Interviewer: The target is the choline transport ATP-binding protein OpuBA, from Pseudomonadota.

Target sequence: MLTLENVDVILGKNGKLEKKILNKLNLNVKKGEFVVIIGENGAGKSTLLNVISGFVQIDSGKVMINKENVTHTSQRYRTQLVSKVMQDPKLGTMENMTLLENMAFAFKRGQTRGLTCFSNEYRIEIFKEKLKILNIGLEHRLQDLVKDLSGGQRQALSIIMAMLQKSDILLLDEITAALDPISTDFIMEQTHLIVKKQKLTCVMITHNMFHAIKYGDQLWVLKNGSLIKSYDKQEKTNMTAAKLSAEL

Starting minibinder sequence: GLKKIYKKLFKARAESGDEFQAAIKKYASQLSEDNKLALYGGAEFGYEIMQEDGIDEYDESLADSPSIIERVLDKLEDYDLADEFEAALNDDN

Predicted structure:
């Protein structure tokens, strides 16, 4: 589903030295596979997600999505293939608009022309059905402003909105980092159920070692722009958070 | 027209969330959903760009800034609303 072949990324900063952020990076994510990536700050995790989403152009190598070479495609084309849930729920939702309006925004990116011709009542039923997956009553709050939601509820909404944006790959960028502990565990369990039930191809970045062990089919360690270690499902069952933290 | 409504929404968003909601109710409640979403998104993204650029105070020239308009259009492309927003900017009655 997703392949990076010998990817290099060099970022120049205004007033800063040029830096090689990704270094001959190779990875392959199979269709329906849930991959978790960990690494220290500065290991290249955000740059990797930005390469996949098309926000960053690579300096060499190839990016392949669904067997198509997308290395040089526009960001607009890439956003039809890749959806991303941001770390800060304020970046993934418009807090001064209703849940309904936010979901209508996300649904506008939907690729099915027939859905754009449906009545508002039919579309609202689709939104309620998706919100019911979360089992936290958001389907009854479509007319509420998003700013009235807790951070955990906003992040849950962001995940649902990413599902309305039909795509081949879902990126999760430290989606629990800004949440309290109870919401953190809740969001990850809901994300897991959605990814599993919908058989999504998913790449998640996290600093939470317990979640990195508990969730996903593969666990990869990114360091200095390269994948230095990987663990499959079997290897993860014997891992502890302390042991995994020592790998960073 | 729609351009004037955009400018009012952008200004209101820069003031506060409460001002933005009041402006939406006052100026945008009668719009089609596509125009409503395009102008809401335009104002929200315009404010985000102000924050990214470190602009602390709203100035009326910001809504006409080619740089801000281009960046708002880029953000709206992800939602297939850029054409609607651009049409709204050209709607002077």

Designer: Every structure and effect here comes from a computed model of the interface, not from measurement.

Interviewer: Does L81→Q, in the binder's helix 6, make it a weaker binder?

Designer: The starting design, our first template, has no reliable pose, so L81 has no assignable partners. Yes, predicted binding is weaker. The mutant cannot be placed either, leaving the cause unclear.

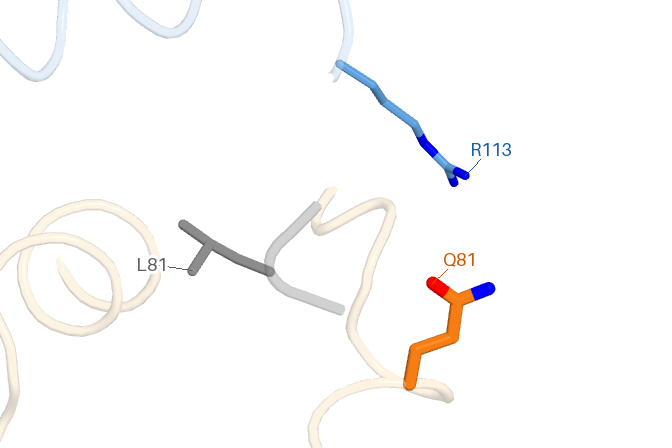
L81→Q near target R113, with the old binder laid onto the new pose, the old side chain gray, the new one orange and target residues blue. The close-ups each come from a single predicted structure, whose polar contacts are dashed; a bond that most other predictions lack is treated as absent in the text.

Interviewer: How does L37→H, in binder helix 3, alter the interaction?

Designer: L37's partners are likewise unknown. The modelled interaction is diminished, with no dependable pose to explain why.

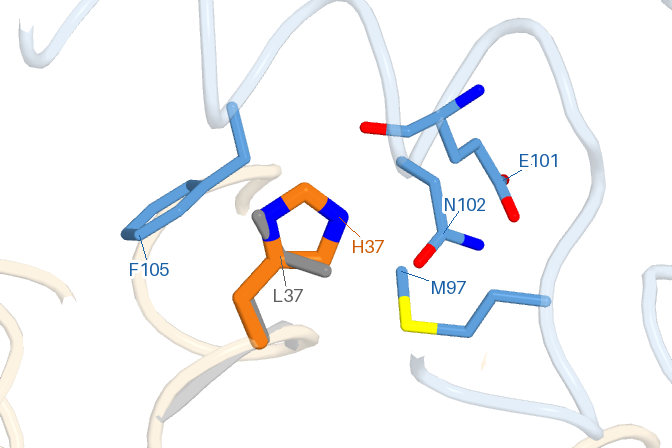
L37→H near target M97, E101, N102 and F105, with the old binder laid onto the new pose.

Interviewer: What is the effect on affinity of R13→Y, in binder helix 1?

Designer: R13 has no contacts I can trust. There is no discernible effect on predicted affinity, and the placement remains uncertain. The template stays.

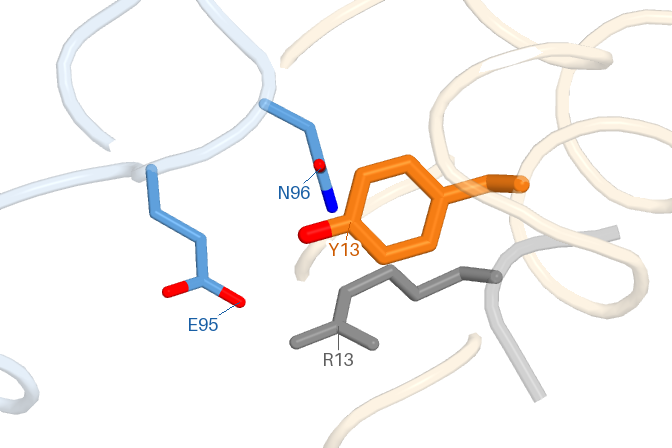
R13→Y with target E95 and N96.

Interviewer: True or false: L76→K, in binder helix 5, would favor binding.

Designer: What L76 touches is unresolved. False; it is predicted to disfavor binding. A charge in place of leucine might disturb the binder's own packing, but no reliable complex supports that guess.

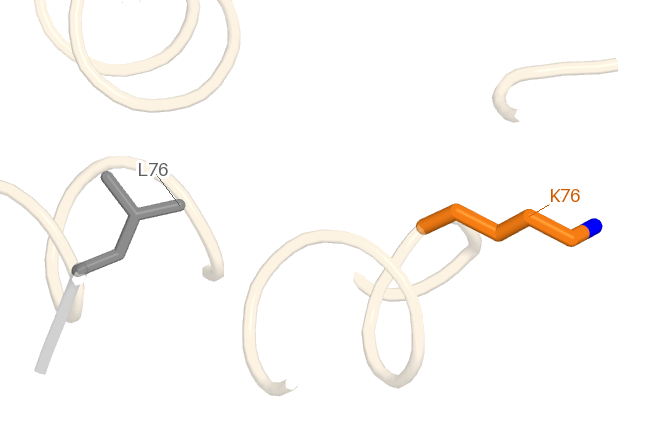
L76→K, with the old binder laid onto the new pose and no target residue close enough to draw.

Interviewer: What would you expect E44→W, in binder helix 3, to do?

Designer: E44 has no defined partners. I would expect much stronger binding. The binder now takes a clear pose, with W44 against the target loop of M94, E95, N96 and M97. The broad indole ring probably covers the methionines well, whereas glutamate would be costly to bury and might repel target E95. This mutant becomes the template.

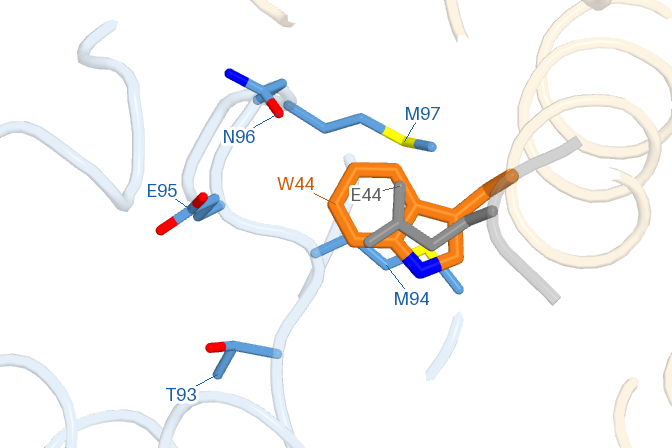
E44→W with target T93, M94, E95, N96 and M97.

Interviewer: Does Y79→D, in binder helix 5, weaken binding?

Designer: In the new template, Y79 rests against target F105 and R109. Yes, predicted binding is far weaker, and the pose becomes uncertain. An aromatic ring suits both phenylalanine and arginine's flat face; aspartate, despite its complementary charge, probably cannot replace that surface.

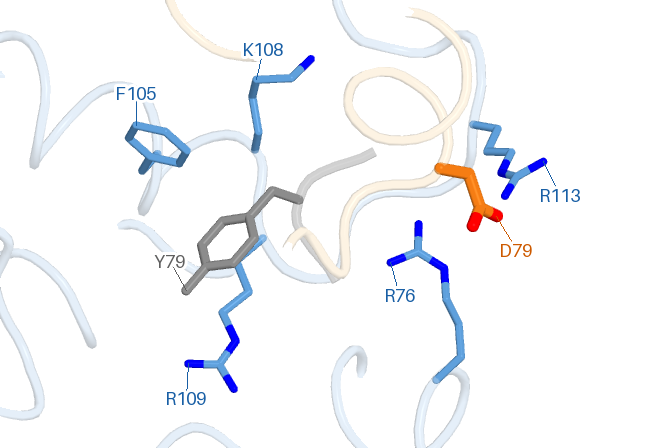
Y79→D laid onto the template's pose, with target residues including F105 and R109.

Interviewer: How does E33→R, in binder helix 3, affect the interaction?

Designer: E33 lies against target N120. The computed interaction is greatly diminished, and the binder has no settled position. This face of the target carries several basic residues, including R123, so the reversed charge may be repelled.

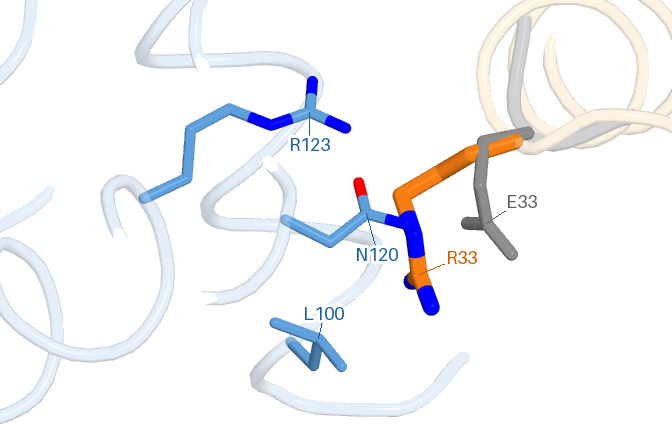
E33→R laid onto the template's pose, with target L100, N120 and R123.

Interviewer: Evaluate the effect on affinity of Q21→L, in binder helix 2.

Designer: Q21 contacts target L145. Predicted affinity decreases sharply, and no trustworthy pose remains. Leucine would seem a natural partner for another leucine, so its shape may be the problem, though the contacts do not show this.

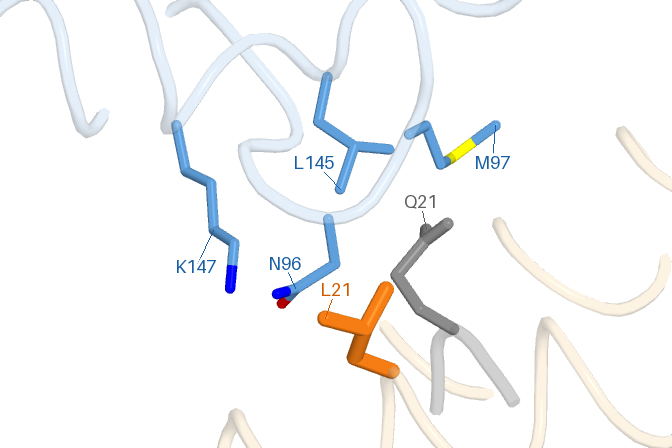
Q21→L with target N96, M97, L145 and K147.

Interviewer: True or false: relative to the template, the binder change W44→F would favor binding.

Designer: W44 spans the target loop from M94 to M97. False; it is predicted to disfavor binding strongly. The mutant cannot be placed reliably, suggesting that simply being aromatic is not enough here.

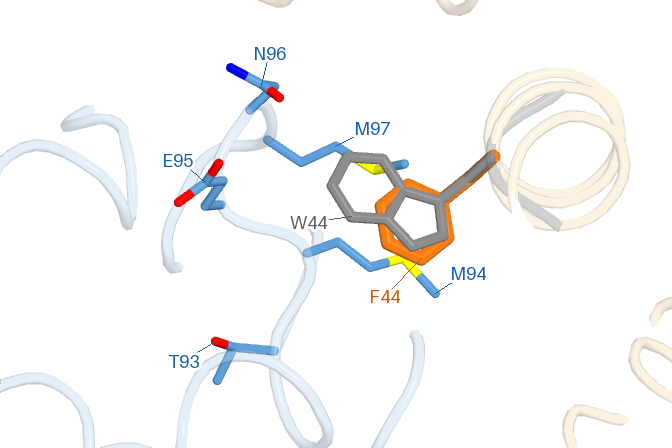
W44→F laid onto the template's pose, with target T93 through M97.

Interviewer: What, if anything, should F45→V do, one step along the binder's helix?

Designer: F45 leans on target M94. I would expect it to weaken binding greatly. The model loses its clear pose, perhaps because valine is too short to help W44 cover that methionine.

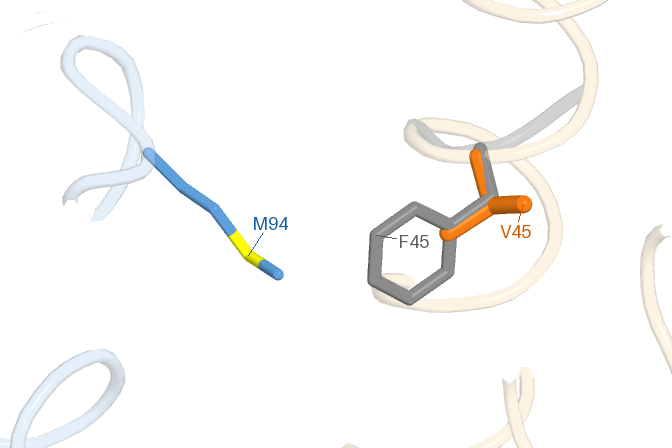
F45→V laid onto the template's pose, with target M94.

Interviewer: Does L37→Y make this a weaker binder?

Designer: In this template, binder L37 sits against A104 and F105 on a target helix. Yes, weaker in the prediction. Tyrosine keeps both partners and adds target E101, while binder D34 gains a salt bridge to target K108. However, binder Y40, W44 and E77 lose their respective contacts with target E101, M97 and R113. The larger ring seems to shift the interface at a net cost.

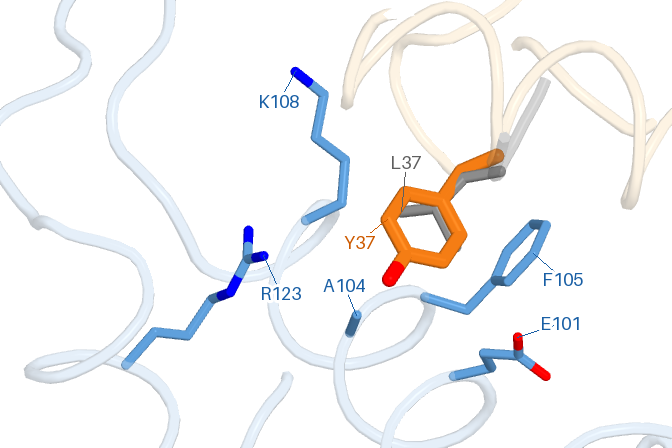
L37→Y with target E101, A104, F105, K108 and R123.

Interviewer: How does the binder change W44→N alter the interaction?

Designer: W44 still covers target M94 through M97. The modelled interaction is diminished, though less than with phenylalanine. Asparagine only grazes M94, and binder E77 switches its salt bridge from target R113 to R76. Losing tryptophan's particular fit probably hurts both mutants, but the contacts do not explain why asparagine fares better.

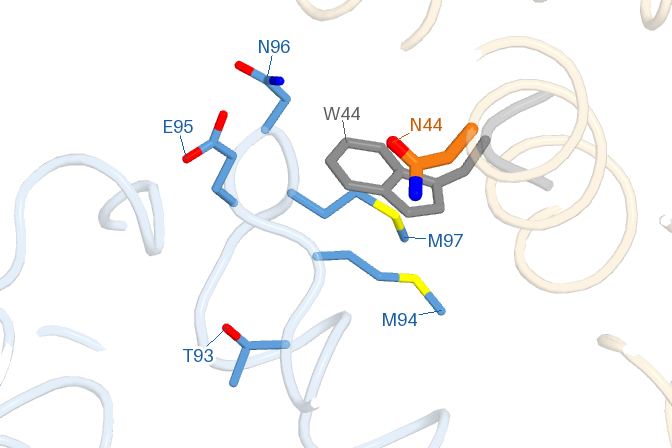
W44→N with target T93 through M97.

Interviewer: What does I24→K, in binder helix 2, do to affinity?

Designer: I24 only brushes target N96, M97 and E101. Predicted affinity increases. Lysine forms a hydrogen bond to the backbone of N96 and a salt bridge with E101. Its long chain and charged tip apparently satisfy polar groups that isoleucine cannot. K24 joins W44 in the template.

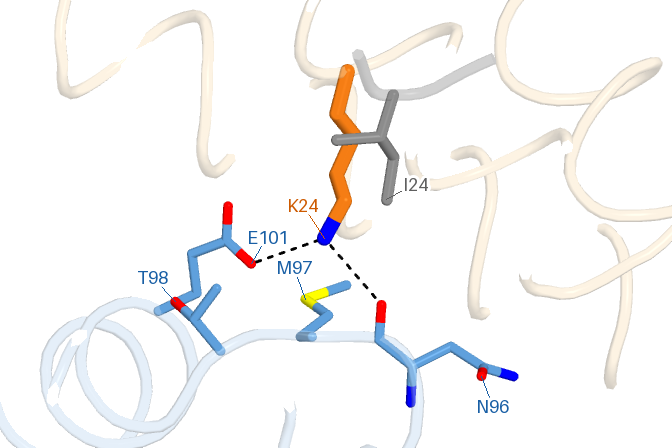
I24→K with target N96, M97, T98 and E101.

Interviewer: True or false: D80→N, in a binder loop, would favor binding.

Designer: D80 lies alongside target R113. False; predicted binding is about the same. Asparagine instead makes a hydrogen bond to the backbone of target Q111, plausibly an even trade. The template keeps D80.

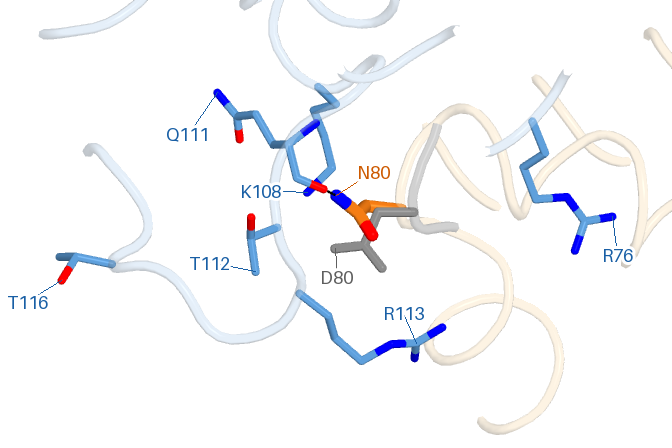
D80→N with target residues including Q111, T112 and R113.

Interviewer: Does F20→Q, in binder helix 2, weaken binding?

Designer: F20 presses against target M97. Yes, computed binding is far weaker. Glutamine makes only glancing contact with target N96 and M97, and binder K24 loses its hydrogen bond to the N96 backbone. The ring probably both covers the methionine and helps position the lysine.

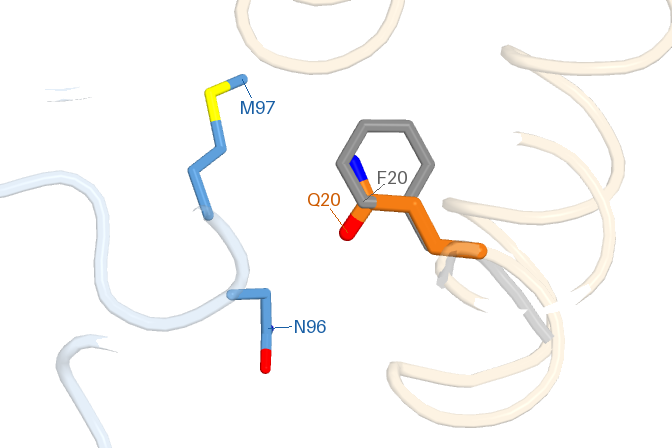
F20→Q with target N96 and M97.

Interviewer: How does the binder change K24→R affect the interaction?

Designer: K24 links the target's N96 backbone and E101. The predicted interaction is diminished. Arginine keeps both links and adds contact with target M97, so the contacts do not account for the loss. Its bulkier tip may fit less comfortably.

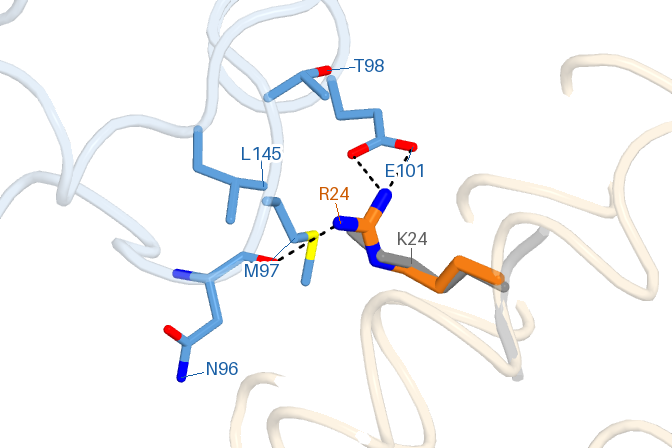
K24→R with target N96, M97, T98, E101 and L145.

Interviewer: Evaluate the effect on affinity of the binder change Q21→V.

Designer: Q21 still meets target L145. Predicted affinity increases. Valine nestles against target N96 and L145, although binder W44 loses contact with target E95. A compact nonpolar group may fit where the longer leucine does not, while flexible glutamine is tolerated. The leucine mutant lacks K24, however, so that comparison is imperfect. V21 is carried forward.

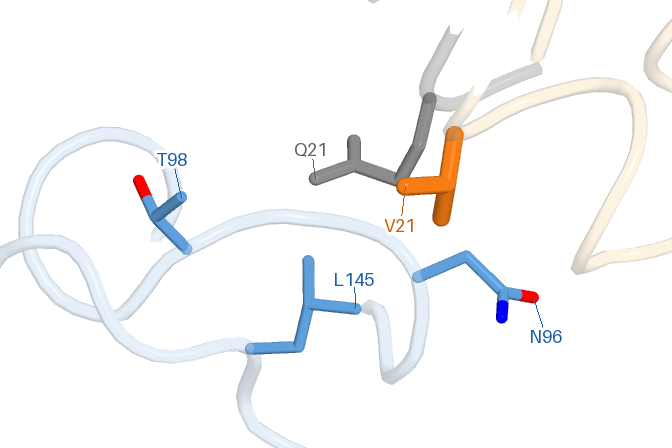
Q21→V with target N96, T98 and L145.

Interviewer: Which design is best overall?

Designer: The one with Q21→V + I24→K + E44→W. It is predicted to bind far better than the start, with a confidently modelled interface.

Its sequence: GLKKIYKKLFKARAESGDEFVAAKKKYASQLSEDNKLALYGGAWFGYEIMQEDGIDEYDESLADSPSIIERVLDKLEDYDLADEFEAALNDDN

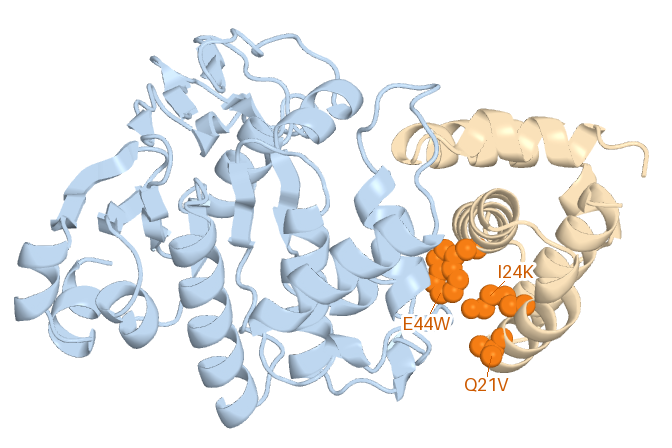
The whole final complex, with the target pale blue, the binder pale orange and the side chains that differ from the start as orange spheres.

Interviewer: What does this target want from a binder?

Designer: The predictions favor aromatic cover for target M94 and M97, from binder W44, F45 and F20. Binder Y40 also touches M97, though no mutant tests it. Beside that patch, they favor lysine at binder position 24, reaching the target's N96 backbone and E101, and compact valine at 21, against target L145.

Around target F105, they favor leucine at binder position 37 and tyrosine at 79, with binder L81 also packing there. Acidic binder residues complement the target's basic ones: D18 pairs with K147, D78 with R76, and E77 and D83 with R113, although none of those binder positions is varied.

On the binder, the predictions argue against shrinking the aromatics at 20, 44, 45 and 79, reversing the charge at 33, or placing a ring at 37, leucine at 21, arginine at 24, lysine at 76 or glutamine at 81. Even a chemically similar side chain can lower predicted affinity, so shape appears to matter along with chemistry.